The target was a bacterial DUF2442 domain-containing protein, and the sequence used may represent a single domain of it. The site lay across helices and neighbouring loops from two separate stretches of the chain, and the binder was a nanobody (VHH). All structures and binding outcomes described here were computed, not measured.

Target sequence: MQRSNTPPPDVKAVRITEKRLTFDLEDGRTISVPLACYPTLMLATPRERAHFEICHSSVHWPKLDCDISSDGLLRGAPEARKYAEKAWRNRCHPAPRLIPEMAGKA

Starting nanobody: EVQLVESGGGVVQPGGSLRLSCAASGFTLSKSLMAWYRQAAGIERELIASIISIDFKLYVDSVKGRFTISRDNSENTMYLQMNSLRAEDTGLYYCARVAPSAGLTFYWGQGTLVTVSS

Folding the sequences together gives this model.
């Protein structure tokens, strides 16, 4: 039996921390998932993460070419592997340094 | 202080297997973005595999199906199981912690040498 489901709820607000992605939905629900479920966002700078556009039930990050739907978040669907791999390769290859950058915290 | 210590490298024949270990201290490995890189002579260090979360283990095409990245949270250790080794897998293998801050910051181990020779 095929089930025709409720249309995905519109997104009211988005909050991103270093560890969590959170959508507030127009139907009153709030859903929060680990940011690691979306490597494209996790590997992005805070400024890139903060630059998004809400369009109905979807959120778009234009500088990251990343789209996340309320339905996807509600289903617990992580980012598709091919996009995660692309983001990882773009950010982590070639290696940015041969020695740790943290030596200069002072 | 963040420290990463690789071990398990050695000399192996083509088709053989090795298991590399990366023992971590100064941070919780299971909460971190971790990767394996390798460096062959005369070549820049290249990404080969990473583990971001239980659902995201990433591999370059040349090692897919042959290499498996994993971790043991109780030992704060990451592993790389390397099967069906080829001569082109020869190189110095580094584990890395990748810390997303204002950009990406990498913490490196000293490397462990893998030699695949007949």
């Amino acid at each position: 039996m095929q089930r025709s489901n409720t249309p995905p709820p519109d997104v009211k607000a988005v909050r991103i921390t270093e560890k969590r992605l959170t959508f507030d939905l127009e139907d009153g629900r709030t859903i929060s998932v680990p940011l690691a479920c979306y490597p494209t966002l996790m590997l992005a700078t805070p400024r890139e993460r903060a630059h998004f556009e809400i369009c109905h039930s979807s959120v778009h990050w234009p500088k990251l070419d990343c789209d996340i739907s309320s339905d996807g978040l509600l289903r617990g669907a992580p980012e598709a592997r091919k996009y995660a791999e692309k983001a990882w390769r773009n950010r982590c290859h070639p290696a940015p340094r041969l020695i740790p950058e943290m030596a200069g915290k002072a | 202080e963040v420290q990463l210590v690789e071990s398990g490298g050695g000399v192996v024949q083509p088709g053989g297997s090795l298991r590399l270990s990366c023992a971590a201290s100064g941070f919780t490995l299971s909460k971190s973005l971790m990767a394996w890189y390798r460096q062959a002579a005369g070549i820049e260090r290249e990404l080969i595999a990473s583990i971001i979360s239980i659902d995201f283990k990433l591999y370059v095409d040349s090692v897919k199906g042959r290499f498996t990245i994993s971790r043991d949270n109780s030992e704060n250790t990451m592993y790389l199981q390397m099967n069906s080794l080829r001569a082109e897998d020869t190189g110095l293998y580094y584990c890395a912690r990748v810390a997303p801050s204002a950009g990406l910051t990498f913490y490196w181990g000293q490397g462990t040498l893998v030699t695949v020779s007949s």

Numbering ran sequentially along each chain, not by an antibody scheme. In the starting model, the nanobody's CDR2 lay against target residues around P39 and along R81 to W88, CDR1 and CDR3 met at target L43, and the framework covered target W88 and the segment after it. Each variant was built on the running best and compared with it.

The first variant, L104→D, changed a CDR3 leucine that rested against target L43 and R91. Predicted binding was weaker, and the starting design was retained. The variant could not be placed reliably on the target. Aspartate might seem a good partner for arginine, but losing nonpolar surface and putting a charge beside target L43 probably cost more than any such pairing offered.

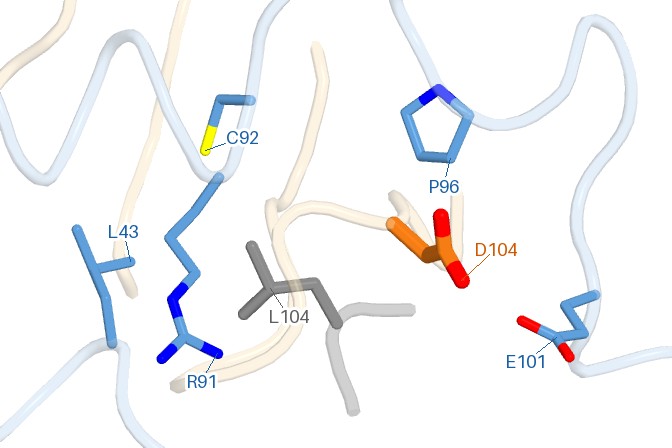
L104→D overlaid on the earlier design's pose near target L43 and R91, with the old side chain gray, the new one orange and target residues blue. The close-ups each come from a single predicted structure, whose polar contacts are dashed; a bond that most other predictions lack is treated as absent in the text.

In CDR2, I52→F replaced an isoleucine in contact with target A36, P39 and M42. Predicted affinity rose, making this the running best. The phenylalanine kept P39 and M42 but not A36. Elsewhere, binder F56 gained contact with target R81, and binder K64 no longer sat near the like charge of target R89. The larger ring may have covered the proline and methionine surface more fully, though these other adjustments could also have contributed.

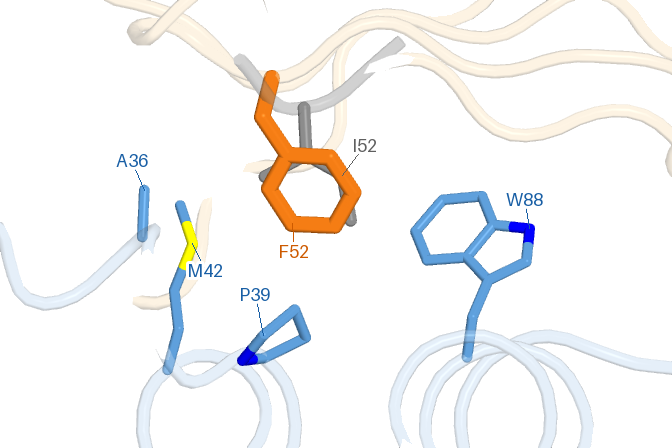
I52→F with target A36, P39, M42 and W88.

L104→I exchanged the CDR3 leucine beside target L43 and R91 for its isomer. The variant outperformed the running best in silico and was carried forward. I104 touched only L43, but the nanobody shifted, bringing its I54 onto target P39 and its F106 onto target P94. Binder F56 left P39, and binder K64 again approached target R89. Together with the aspartate result, this suggested that position 104 suited a nonpolar side chain, whose shape could influence how the whole binder sat.

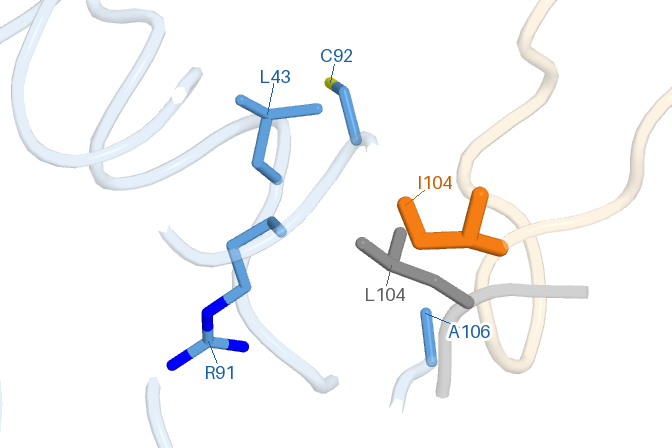
L104→I with target L43, R91 and C92.

L58→V shortened a CDR2 leucine that lay along the target helix at R81, E85 and W88. Predicted binding was much weaker, so leucine stayed. Valine still met E85 and W88 but lost R81, and the binder moved, its F56 replacing its I54 against target P39. The shorter side chain probably could not fit along the helix in the same way.

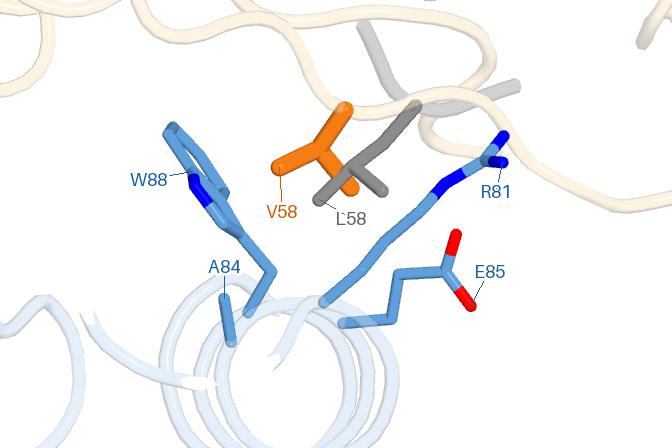
L58→V with target R81, A84, E85 and W88.

F52→V altered the CDR2 ring that by then touched target P39, M42 and W88. Predicted affinity fell sharply, and the mutation was dropped. No dependable binding arrangement emerged. With phenylalanine ahead of both isoleucine and valine, the likely need was for a side chain large enough to span the hydrophobic surface where the two stretches of the target met.

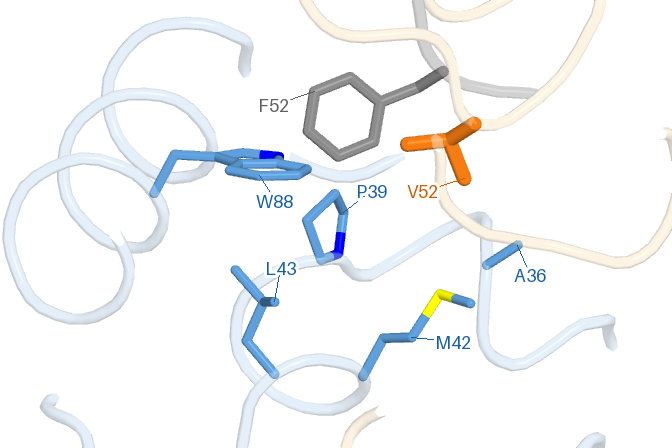
F52→V with target P39, M42, L43 and W88.

L58→I moved the branch point of the leucine contacting target R81, E85 and W88. This was computed to be strongly unfavorable and was not kept. Like valine, isoleucine retained E85 and W88 and lost R81. The nanobody also shifted, separating its I54 from target P39 and its F106 and W108 from target P94. Since leucine and isoleucine are the same size, branching next to the backbone was the probable difficulty.

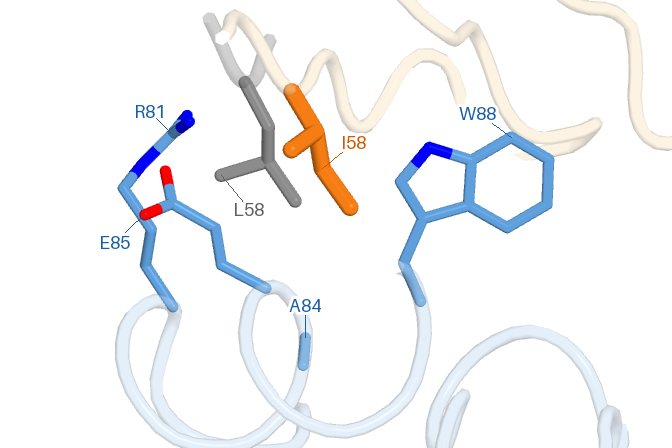
L58→I with target R81, A84, E85 and W88.

F56→K put lysine in place of a CDR2 phenylalanine that sat against target P78, R81 and A84. The variant underperformed by a wide margin in silico and was set aside. Its position on the target was uncertain. Lysine lacks a flat nonpolar face, and its positive charge would presumably have been unwelcome beside target R81.

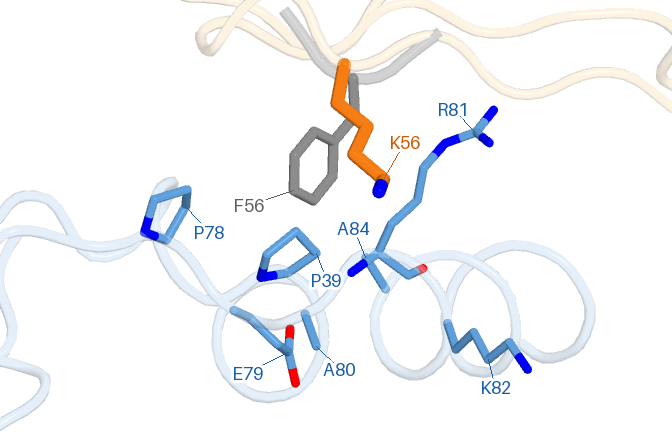
F56→K overlaid on the earlier design's pose near target P78, R81 and A84.

In CDR3, S101→H enlarged a serine that only grazed target E18 and P46. Predicted binding was essentially unchanged, and serine remained. Histidine brushed the same residues and target R49, while binder I104 picked up target R91. The position seemed too peripheral for the added bulk to matter.

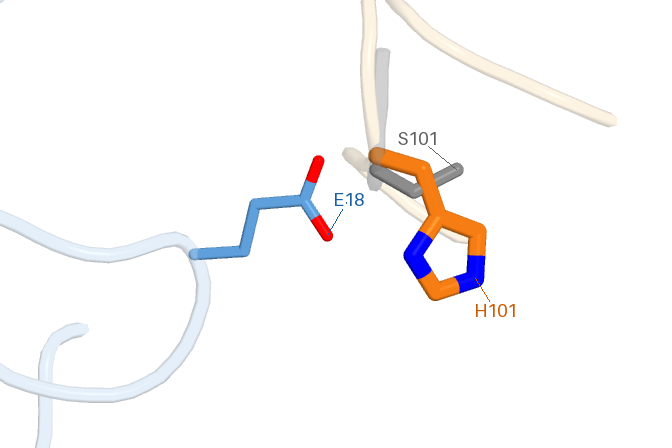
S101→H with target E18.

L58→Y introduced an aromatic ring where leucine met target R81, E85 and W88. Predicted affinity fell steeply, leaving the running best as it was. The modelling gave no trustworthy placement. A long, rigid side chain ending in a hydroxyl may not have fitted the space that leucine occupied against the helix.

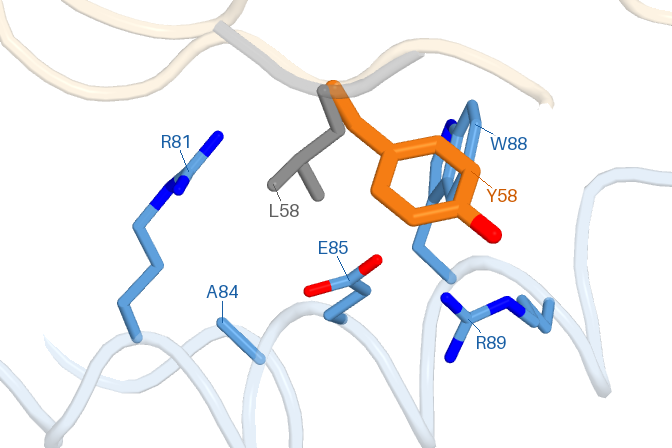
L58→Y overlaid on the earlier design's pose near target R81, E85 and W88.

In CDR1, L33→I changed a leucine that was then touching target M42. Predicted binding was stronger, and I33 joined F52 and I104 in the running best. Isoleucine reached both M42 and L43 of the target. As the nanobody resettled, its F56 gained target C37 and its K31 came against target K19 despite their like charges. Binder I54 lost target A36 and P39, and binder P100 lost M42. A better fit to the hydrophobic M42 and L43 patch was a plausible cause, though hard to separate from the wider movement.

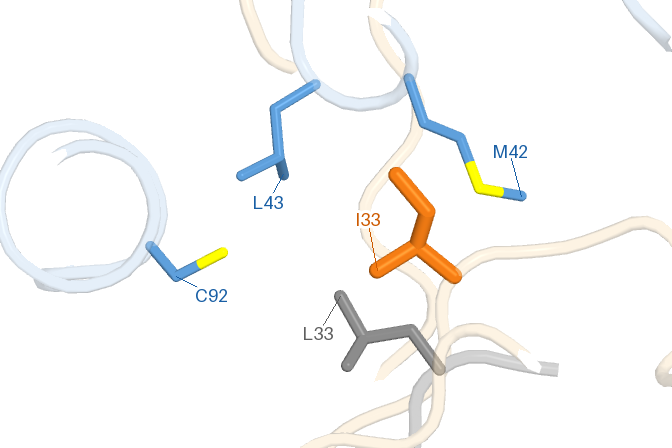
L33→I with target M42, L43 and C92.

P100→I replaced a CDR3 proline lying on target L43 and A44. The mutation was computed to be unfavorable, and the running best kept its proline. Isoleucine held L43 but not A44. Binder I54 gained target A36, while contacts from binder K31 to target K19 and from binder F56 to target C37 disappeared. In this background, proline's restricted backbone may have helped position the loop.

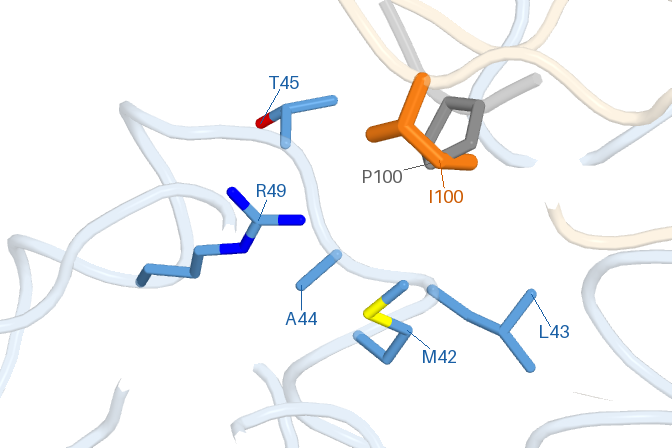
P100→I with target L43, A44 and T45.

The next variant combined K31→T/F56→M/L58→F/V98→I. Binder K31 had touched target K19, and binder F56 had covered target C37, P39, E79, R81 and A84. Binder L58 had lain on target A84, E85 and W88, and binder V98 on target C92. The combination underperformed in silico, and none of it was kept. T31 made no consistent contact and M56 only skimmed P39 and R81, whereas F58 kept leucine's partners and added R81, and I98 stayed on C92. Thinner packing at position 56 was the most visible loss, but the result could not be assigned to one mutation.

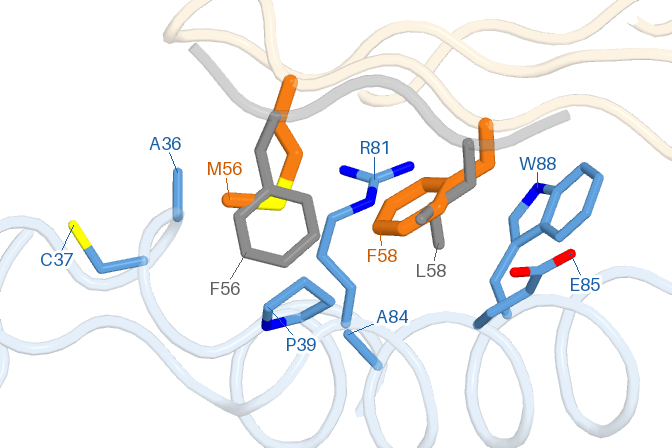
F56→M/L58→F with target C37, P39, R81, E85 and W88.

S101→D placed a negative charge where serine lightly touched target T45 and P46. Predicted affinity stayed about level, and the mutation was not adopted. Aspartate made the same marginal contacts. As with histidine, the side chain probably remained mostly in solvent, where its chemistry had little effect.

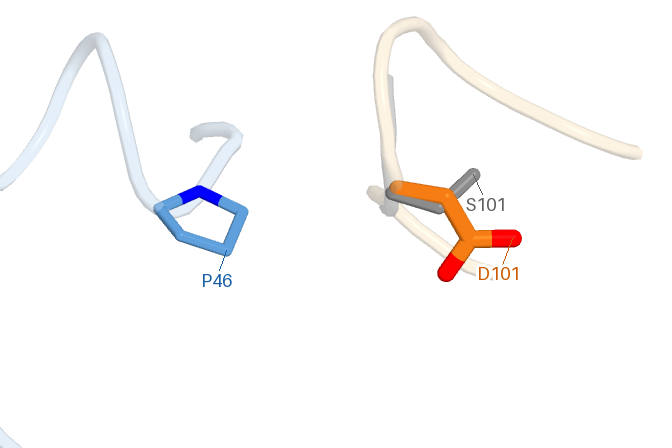
S101→D with target P46.

I33→V/S53→Y/P100→L/G103→H changed all three CDRs. Binder I33 had rested on target M42 and L43, and binder P100 on target L43 and A44, while binder S53 and G103 had just reached target A36 and T45, respectively. Predicted binding was far weaker, and the set was discarded. Without a reliable model of the complex, contacts could not explain the result. Reduced reach at position 33, added bulk or an altered CDR3 backbone could each have played a part.

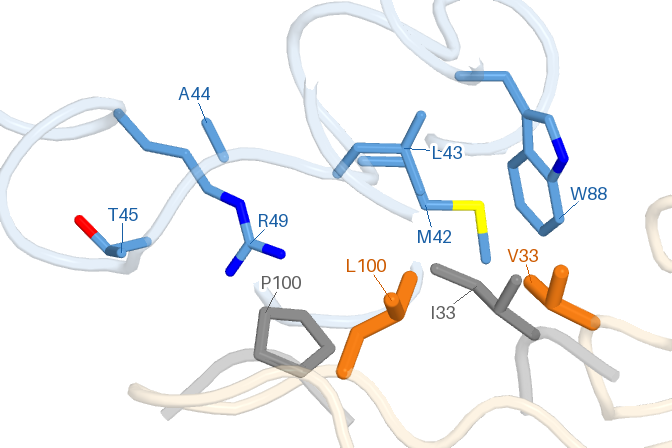
I33→V/P100→L with target M42, L43, A44 and W88.

F106→H substituted a smaller, polar ring for the CDR3 phenylalanine against target C92. Predicted affinity fell, so phenylalanine was retained. Histidine formed a hydrogen bond to the backbone of target H93 but gave up the packing on C92. A new hydrogen bond must offset those lost to water, and this one apparently did not also repay the missing nonpolar contact.

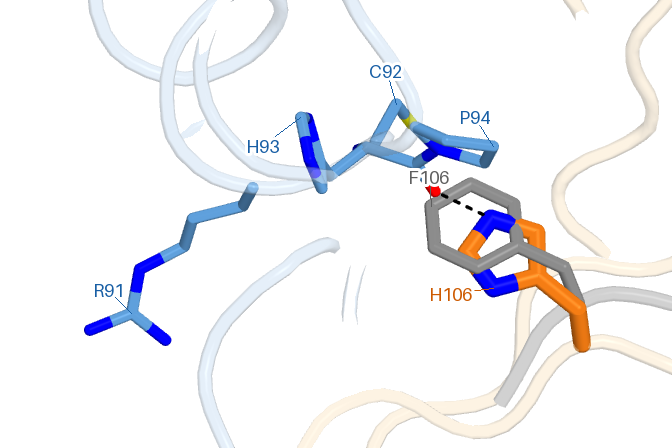
F106→H with target C92, H93 and P94.

In CDR2, S50→R replaced a serine that lay against target W88 and hydrogen-bonded to it. The mutation was computed to be highly unfavorable and went no further. The variant found no convincing position on the target. Arginine was probably too large for the space beside the tryptophan, and would also have removed the serine's hydrogen bond.

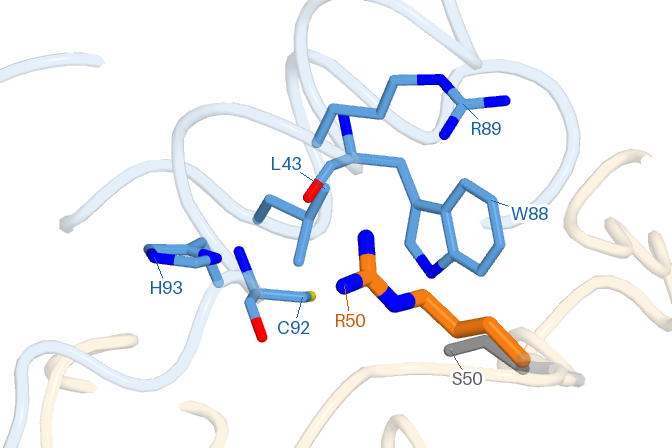
S50→R overlaid on the earlier design's pose near target L43, W88 and C92.

K31→F/I54→P/P100→I/S101→T also spanned the three CDRs. Binder K31 had sat against the like-charged target K19, and binder I54 had lacked a consistent partner. Binder P100 had contacted target L43 and A44, and binder S101 had grazed target T45 and P46. The variant outperformed the running best in silico, and all four mutations were kept. F31 lay against K19, I100 met L43 and T45, P54 had no regular contact, and T101 remained marginal. Removing charge repulsion while preserving contact with the lysine was a plausible explanation, but K31→F was never tested alone. P100→I had been unfavorable by itself, so its cost was either outweighed or altered by the accompanying mutations.

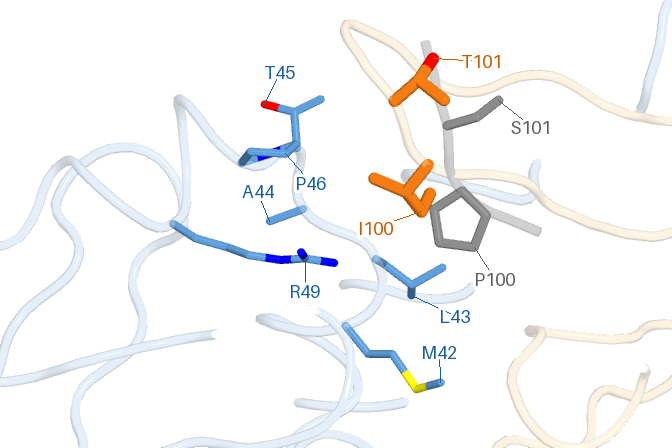
P100→I/S101→T with target L43, A44, T45 and P46.

F56→Q put an amide in place of the ring that covered target C37, P39, P78, R81 and A84. Predicted binding was much weaker, and phenylalanine stayed. The complex could not be modelled with confidence. Because neutral glutamine fared poorly, as lysine had, loss of the broad hydrophobic ring was a likelier common cause than charge alone.

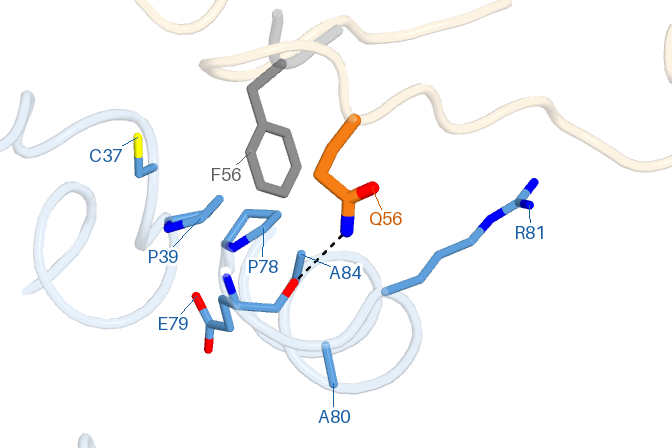
F56→Q with target C37, P39, P78, R81 and A84.

The best design overall carried K31→F/L33→I/I52→F/I54→P/P100→I/S101→T/L104→I. Its predicted binding was far stronger than that of the starting nanobody, and its interface was modelled with confidence.

Final nanobody: EVQLVESGGGVVQPGGSLRLSCAASGFTLSFSIMAWYRQAAGIERELIASIFSPDFKLYVDSVKGRFTISRDNSENTMYLQMNSLRAEDTGLYYCARVAITAGITFYWGQGTLVTVSS

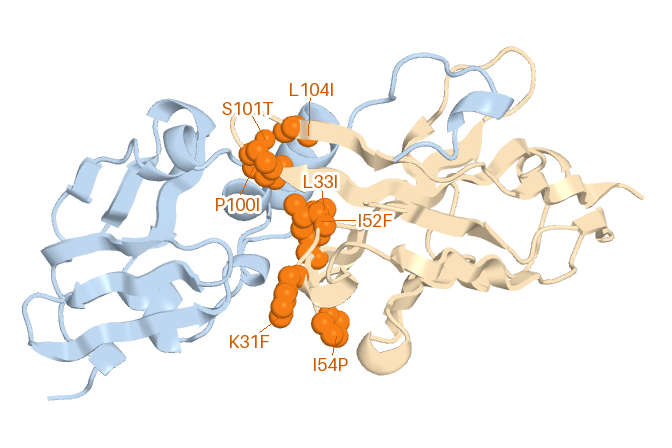
The final complex, with the target pale blue, the binder pale orange and side chains that differ from the start shown as orange spheres.

Against this target, the predictions favored a closely fitted, largely hydrophobic interface centred on CDR2. They preferred phenylalanine at binder position 52, spanning target P39, M42, L43 and W88, and again at 56, between target C37 and P39 on one side and P78, R81 and A84 on the other. Beside target W88, they favored a small hydrogen-bonding serine at binder position 50 and leucine at 58. In the final model, the backbone of binder D55 and K57 hydrogen-bonded to target R81, binder Y37 hydrogen-bonded to the backbone of target C92, and binder K64 formed a salt bridge with target E85, though none of these binder residues was varied.

Around that core, the predictions favored isoleucine at binder positions 33 and 104 and phenylalanine over histidine at 106. Binder F31, P54, I100 and T101 were supported only as a group, and position 101 tolerated quite different side chains. The changes to avoid, by these predictions, were charged or polar replacements at 56, 104 and 106, a small side chain at 52, a bulky charged one at 50, and β-branched residues or tyrosine at 58. Shape mattered alongside hydrophobicity: the same leucine-to-isoleucine mutation raised predicted affinity at 33 and 104 and lowered it sharply at 58.